# Editing an antibody Fv against a Convivina XRE family regulator

The target is a DNA-binding XRE family transcriptional regulator from Convivina.

Target sequence: MTFGSVKDDLRFQAVVVNDGRIEERDQRIYDNFREASNRVRVLTERTGKVWAFTTIKPNQYVNKFKQAREATGLSQEELALKSGVNLKAIRSLEVGKGNAGSYVLSRLSQWLNTPVDVMKGWN

Starting Fv, with each chain numbered sequentially: VH: EVQLVQSGAEVKKPGSSVKVSCKASGGTFSLYYISWVRQAPGQGLEWMGVIFPDSDTPNYAQKFQGRVTITADESTSTAYMELSSLRSEDTAVYYCARGSMTPKPLLFDYWGQGTLVTVSS VL: NFMLTQPHSVSESPGKTVTISCTRSSGSIGGSYVQWYQQRPGSAPTTVIYEDKYRPSGVPDRFSGSIDSSSNSASLTISGLKTEDEADYYCQSSDRSGITWVFGGGTKLTVL

Predicted structure:
């Protein structure tokens, strides 16, 4: 399928840049300018820092949900079975396409050894 | 103020290649993209492609895929567009335009002065 | 692939208001940002509206942009027309990614 997809697999991530260096990365990954631009505006207002977005290829980023799962040794399938969270939802979170609500995060918190409040910042 | 300065006009023979440069001056640096747009005499604007210098990744209009190469050199703040296998219908003014990857509006209105490329048989 | 369709020309008297339309052939107009460019004869284009409705610094507030989802179109509105507004105007949008651009065919504005 080609409509809505990024040619050459480009993605966009909000970042704080100081003196040409990325100092902070938002966890969310977008496949379009409109969503990325909106995220940058929200983060700039919320934090008072000047955010921008940068380009990345999907194979060059590591999502915090993925890092946390890998640290436990669970596969995506095992995490889904144990937590009761849909496998597709877990896969979406790990590529930056998800937006998990409090219920989903509370189910994952136990198995990822990570507080809900911390995981809210990953969304 | 940011300025985009393009290389000078060129006259080319059919079948040859042309490489146009676009140097950015002023402003903060690496969170921008460069689009290339051409305009044949008396015609509208036609998008050719874009480059994202931070990932060194271009994307081309389907019409030009295979004939155009867009590159960037961040150390000199210069983007390049090379068009090969030139034909008379490639005669046009070639513009670069810079877009911002930040929310600030001042970075959305920068166009180069244009480079006339004439392909004469 | 999609197209953006603009009227070929529009004209109006100084002091009046003109609206230039930009209709998208496929996909939602609201799914991607719309930009508007002004081009005077012999000059490079300049941006008058970005991201549907915002004006760059230095663009008068009599220039405005809007989106109409029901007609799948964008509009550039210029109120209080001045003779210096006489130019070609192009809309531009993109595929959903924002990376692949498409320009409208352009509209010649004459101020009589």
């Amino acid at each position: 399928m080609t409509f809505g997809s990024v040619k050459d697999d480009l993605r966009f991530q909000a970042v704080v840049v100081n003196d040409g260096r990325i100092e902070e990365r938002d966890q969310r990954i977008y496949d379009n300018f409109r969503e990325a631009s909106n995220r940058v505006r929200v983060l700039t207002e919320r934090t008072g820092k000047v955010w921008a977005f940068t380009t990345i290829k999907p194979n060059q980023y590591v999502n915090k949900f993925k890092q946390a799962r890998e640290a436990t040794g669970l596969s995506q399938e095992e995490l889904a079975l144990k937590s009761g969270v849909n496998l597709k939802a877990i896969r979406s979170l790990e590529v930056g396409k998800g937006n998990a609500g409090s219920y989903v995060l509370s189910r994952l918190s136990q198995w990822l050894n990570t507080p809900v409040d911390v995981m809210k910042g990953w969304n | 103020e940011v300025q985009l300065v393009q290389s000078g006009a060129e006259v080319k023979k059919p079948g040859s290649s042309v490489k146009v440069s676009c140097k950015a001056s002023g402003g903060t640096f690496s969170l921008y993209y460069i689009s290339w747009v051409r305009q044949a005499p008396g015609q509208g604007l036609e998008w050719m492609g874009v480059i994202f210098p931070d990932s060194d990744t271009p994307n081309y209009a389907q019409k030009f895929q295979g004939r155009v190469t867009i590159t960037a050199d961040e150390s000199t703040s210069t983007a390049y567009m090379e068009l090969s296998s030139l034909r008379s219908e490639d005669t046009a003014v070639y513009y670069c335009a810079r877009g911002s990857m930040t929310p600030k509006p001042l970075l959305f209105d920068y166009w180069g002065q244009g480079t006339l490329v004439t392909v004469s048989s | 692939n999609f197209m953006l369709t603009q009227p070929h020309s529009v004209s109006e008297s100084p002091g009046k208001t003109v609206t230039i339309s930009c209709t998208r052939s496929s996909g939602s107009i609201g799914g991607s940002y719309v930009q508007w460019y002004q081009q005077r004869p012999g000059s490079a284009p300049t941006t008058v509206i970005y991201e549907d409705k915002y004006r760059p610094s230095g663009v008068p507030d009599r220039f405005s942009g809007s989106i109409d989802s029901s007609s799948n179109s964008a509009s550039l509105t210029i109120s209080g027309l001045k003779t210096e507004d006489e130019a070609d105007y192009y809309c531009q949008s993109s595929d959903r990614s924002g990376i692949t651009w498409v320009f409208g065919g352009g509209t010649k504005l004459t101020v009589l």

Every structure and binding outcome here comes from computation, and none has been measured.

## Mutant 1: heavy P103A

Heavy P103, in CDR-H3, rests against target V40 and W51. With alanine there, predicted affinity rises sharply, and this mutant becomes the working design.

The alanine only grazes target S37, V40 and R41, but the pose shifts. Heavy F29, M101 and P105 gain contact with target G20, F12 and F33, respectively, while light E51 and D52 lose their salt bridges to target R41 and R34. Removing the rigid proline may let the loop settle into better nonpolar packing.

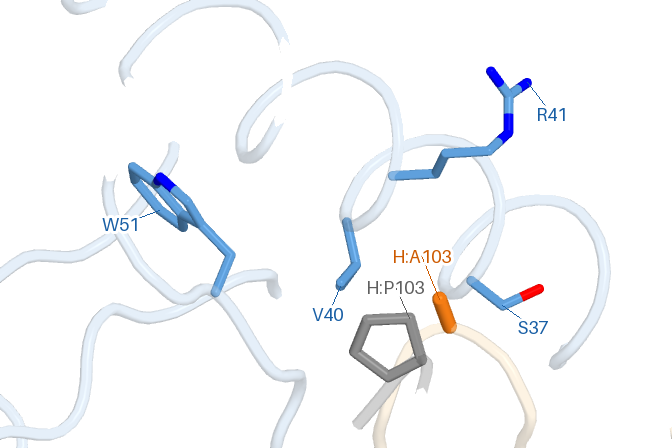
Heavy P103A, with the old side chain gray, the new one orange, and target S37, V40, R41 and W51 blue. Only one of the repeated predictions is pictured each time, with dashes for its possible hydrogen bonds; some don't hold up in repeat predictions, and the text doesn't count them.

## Mutant 2: heavy M101L and light R96V

Heavy M101 lies against target F12, F53 and T54, and light R96, in CDR-L3, forms a salt bridge with target D31. The pair of edits is predicted to impair binding and is dropped.

Leucine retains the packing and a backbone hydrogen bond with target F53 but loses F12 and T54. Valine gives up the salt bridge and just brushes target N32. Either loss could be responsible.

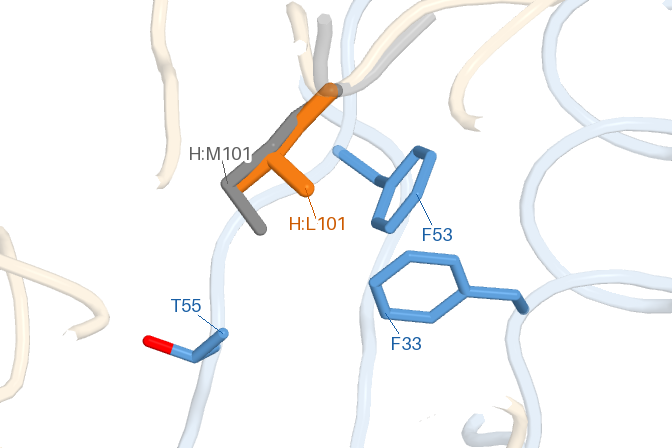
Heavy M101L beside target F33, F53 and T55, with the old binder overlaid on the new pose.

## Mutant 3: heavy T57Q and light G31R

Heavy T57, in CDR-H2, sits against target L10, while light G31, in CDR-L1, skims target R34. This mutant is predicted to bind far worse, so the working design stands.

Glutamine loses target L10 and scarcely reaches V6. Arginine brings a positive charge near target R34 without making firm contact. Lost packing and repulsion are both plausible causes.

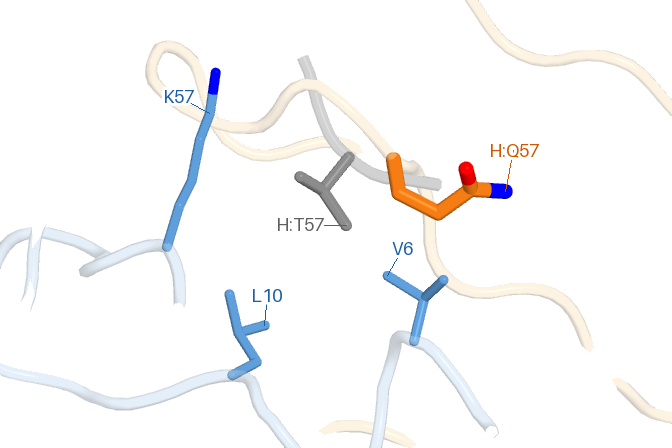
Heavy T57Q with target V6, L10 and K57.

## Mutant 4: heavy K104R

Heavy K104, in CDR-H3, has no lasting contact with the target. Predicted affinity holds level with arginine, and the edit is not kept.

The new side chain carries the same charge and only brushes target R41, which probably adds little.

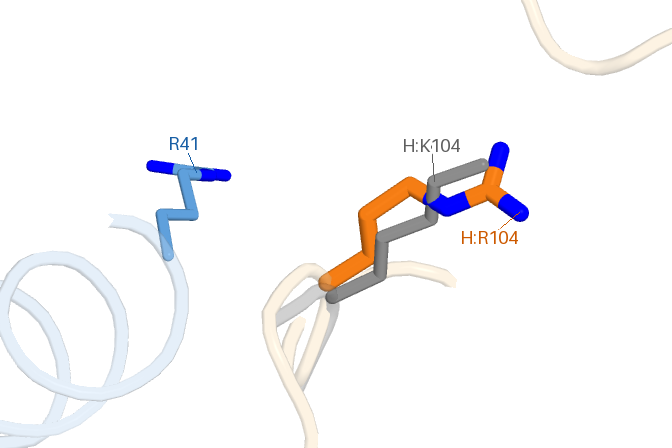
Heavy K104R near target R41.

## Mutant 5: heavy L31I and light S32G

Heavy L31, in CDR-H1, touches target V17, and light S32, in CDR-L1, grazes target R34. Together the edits are expected to enhance affinity, and both enter the working design.

Isoleucine keeps target V17 and adds T54, glycine stays loosely beside target R34, and heavy A103 now packs against target R41. Isoleucine's branching may suit the target's strand surface, though glycine's flexibility could also contribute.

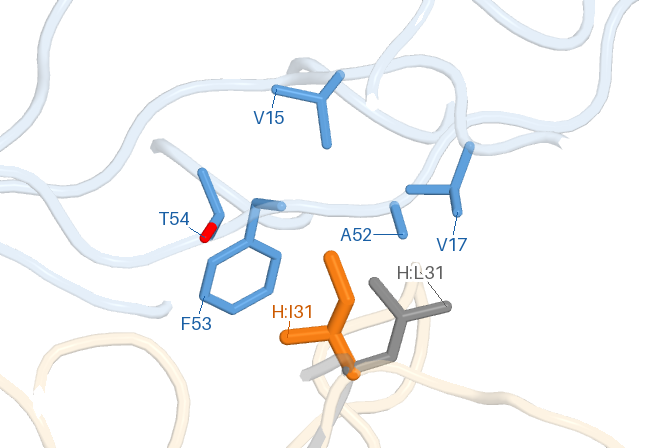
Heavy L31I among target V15, V17, A52, F53 and T54.

## Mutant 6: heavy T102S, F108L and D109E

In CDR-H3, heavy T102 lightly touches target S37, V40 and F53, while heavy F108 and D109 make no consistent target contact. The combination is predicted to improve binding, and all three edits carry forward.

Contacts at the edited positions are unchanged. However, heavy N59 now meets target K7, and the backbone of heavy A103 hydrogen-bonds to target R41. This suggests an indirect adjustment of the loops, which cannot be assigned to any one edit.

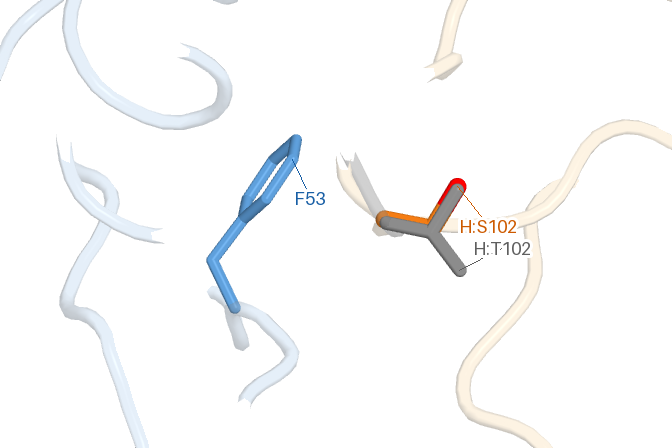
Heavy T102S next to target F53.

## Mutant 7: heavy P58A, heavy M101L and light S97V

Heavy P58, in CDR-H2, skims target V6, and heavy M101 now nestles among target F12, F33, F53 and T54. Light S97, in CDR-L3, shares a backbone hydrogen bond with target F33. Predicted affinity hardly moves, and the working design is unchanged.

Alanine still skims target V6. Leucine again loses target F12 and T54, but valine picks up F12 while keeping its backbone bond. One chain may be compensating for the other, or leucine may simply cost little.

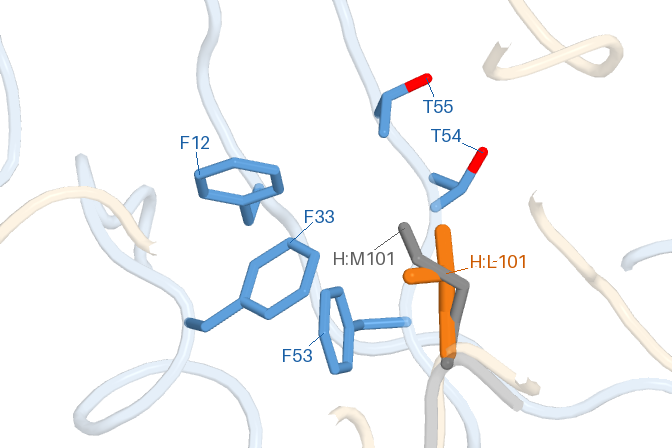
Heavy M101L among target F12, F33, F53, T54 and T55.

## Mutant 8: heavy S102I

Heavy S102 makes only glancing contact with target S37, V40 and F53. On changing it to isoleucine, predicted affinity falls steeply, so serine stays.

Isoleucine packs against target A52, but heavy F29 loses target V17 and G20, and heavy I31 loses target T54. The added bulk seems to push CDR-H1 away, outweighing the packing gained elsewhere.

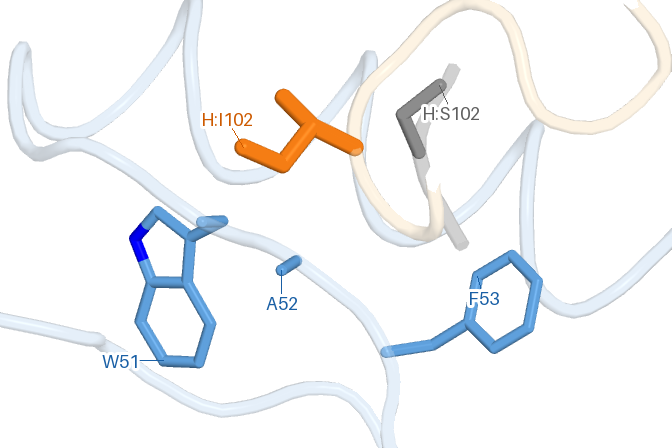
Heavy S102I with target W51, A52 and F53.

## Mutant 9: light G31Q

Light G31 lies just within reach of target R34. Glutamine is predicted to bind about as well and is not adopted.

Its contact remains marginal, so this position appears to have room for a neutral side chain. That leaves open whether arginine's charge mattered in mutant 3.

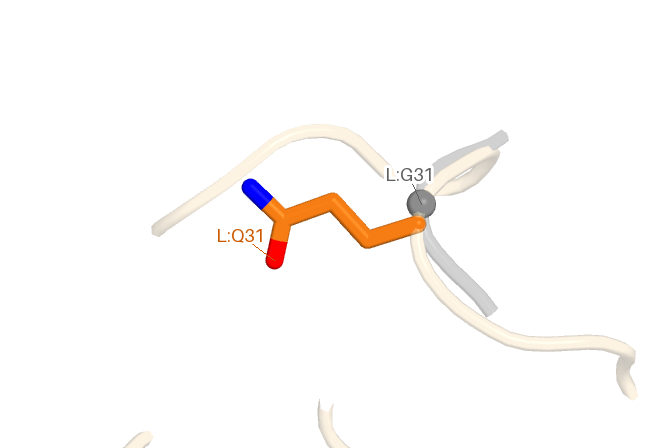
Light G31Q, with no target residue close enough to draw.

## Mutant 10: heavy D54E

Heavy D54, in CDR-H2, hydrogen-bonds to target T54 and T55, including the latter's backbone. Lengthening it leaves predicted affinity about the same, and the working design keeps aspartate.

Glutamate loses those bonds and merely grazes target I22, T54 and T55. The contacts do not explain why this costs so little.

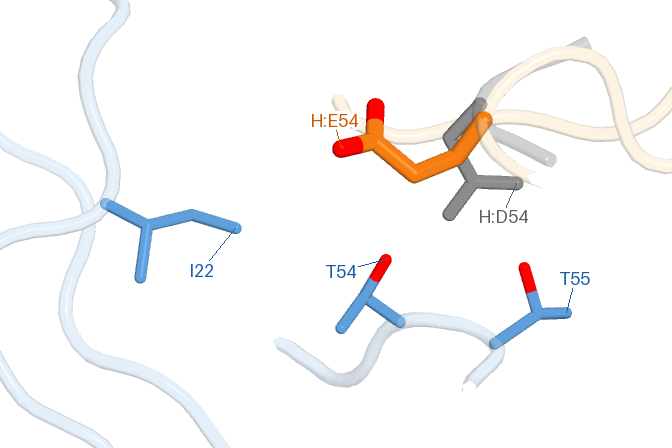
Heavy D54E near target I22, T54 and T55.

## Mutant 11: heavy M101F and light S97R

Heavy M101 contacts target F12, F33, F53 and T54, while light S97 pairs with the backbone of target F33. These edits are expected to reduce affinity greatly and are discarded.

Phenylalanine trades target F12 and T54 for T55. Arginine hydrogen-bonds to the target backbone at K7, L10 and D31 but approaches the like-charged target R11. Light D95 loses its salt bridge to target K7, although light E51 regains one to target R41. Poor ring fit, repulsion or both may be at work.

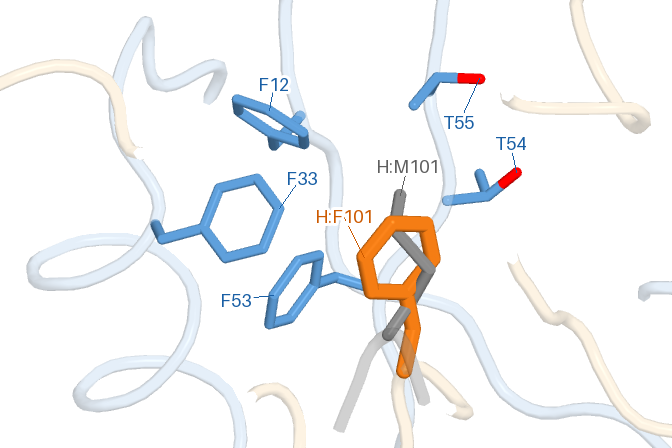
Heavy M101F with target F12, F33, F53, T54 and T55.

## Mutant 12: heavy F29S and M101F

Heavy F29, in CDR-H1, covers target V17 and G20, and heavy M101 sits in the target's phenylalanine cluster. Binding is predicted to be much worse, and neither edit is kept.

Serine touches target D19 instead, and phenylalanine again misses target F12 and T54. Heavy Y33 and P105 come off target F33, and heavy A103 loses its bond to target R41. The likely cost is looser packing across the heavy-chain loops.

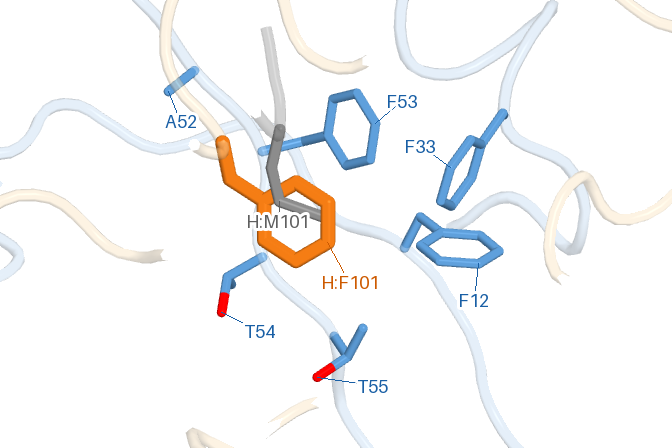
Heavy M101F amid target F12, F33, A52, F53, T54 and T55.

## Mutant 13: heavy I31M, heavy S102Y and light R96L

Heavy I31 rests on target V17 and T54, and heavy S102 skims target S37, V40 and F53. Light R96 by now only brushes target N32. Predicted affinity falls far below that of the working design, which is retained.

The modelled pose is too uncertain for new contacts to be read. Crowding by tyrosine would agree with mutant 8, but this is conjecture.

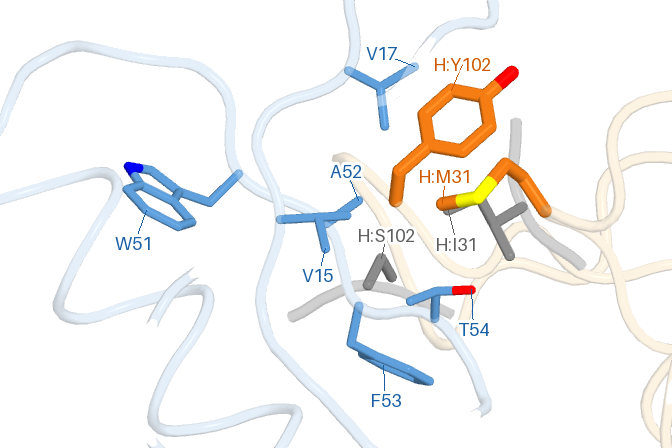
Heavy I31M and S102Y with target V15, V17, W51, A52, F53 and T54.

## Mutant 14: heavy M101F, light S97H and light T100S

Heavy M101 occupies the phenylalanine cluster, light S97 bonds to the backbone of target F33, and light T100, also in CDR-L3, grazes target K7. The set is predicted to impair binding severely and is left behind.

Histidine keeps the backbone bond and adds contacts with target K7 and D31, while serine changes little. Phenylalanine once more loses target F12 and T54. Its presence in three large setbacks suggests a poor fit, although it is never tested alone.

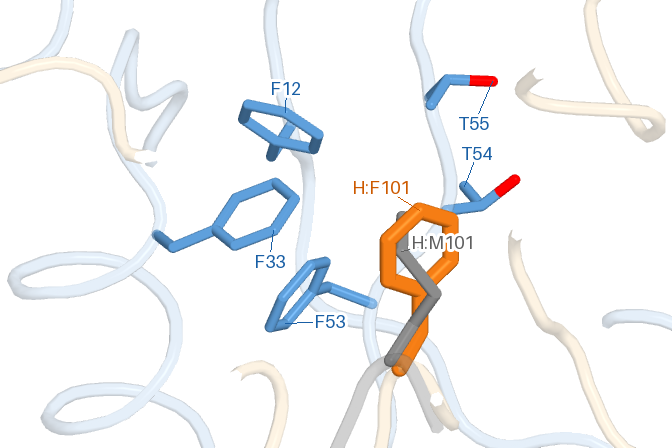
Heavy M101F beside target F12, F33, F53, T54 and T55.

## The final design

Mutant 6 is the best overall and is predicted to bind far better than the start, with a confidently modelled interface. It carries heavy L31I, T102S, P103A, F108L and D109E, plus light S32G.

Final sequence: VH: EVQLVQSGAEVKKPGSSVKVSCKASGGTFSIYYISWVRQAPGQGLEWMGVIFPDSDTPNYAQKFQGRVTITADESTSTAYMELSSLRSEDTAVYYCARGSMSAKPLLLEYWGQGTLVTVSS VL: NFMLTQPHSVSESPGKTVTISCTRSSGSIGGGYVQWYQQRPGSAPTTVIYEDKYRPSGVPDRFSGSIDSSSNSASLTISGLKTEDEADYYCQSSDRSGITWVFGGGTKLTVL

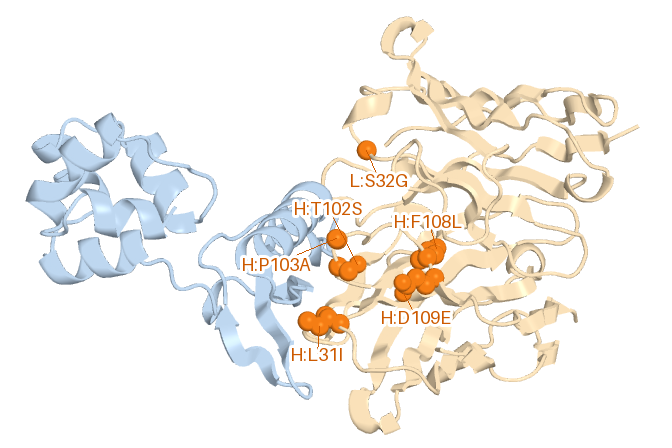
The final complex, with the target pale blue, the binder pale orange and side chains that differ from the start as orange spheres.

## What this target wants

The predictions favor nonpolar cover over target L10, F12, F33 and F53. Heavy F52 and the flexible M101 are central, supported by heavy Y33, T57, P105 and L106 and light I99. Hydrophobic heavy F29 and I31 cover target V17. Backbone hydrogen bonds join heavy M101 to target F53 and light S97 to target F33, and acidic light D95 pairs with target K7.

Small side chains are favored at heavy 102 and 103. The clearest thing to avoid is bulk at heavy 102. Heavy M101F, F29S and T57Q and light G31R, S97R and S97H are also suspect, though each appears only alongside other edits. Some polar contacts look expendable: predicted affinity survives losing the heavy D54 hydrogen bonds or the light E51 and D52 salt bridges.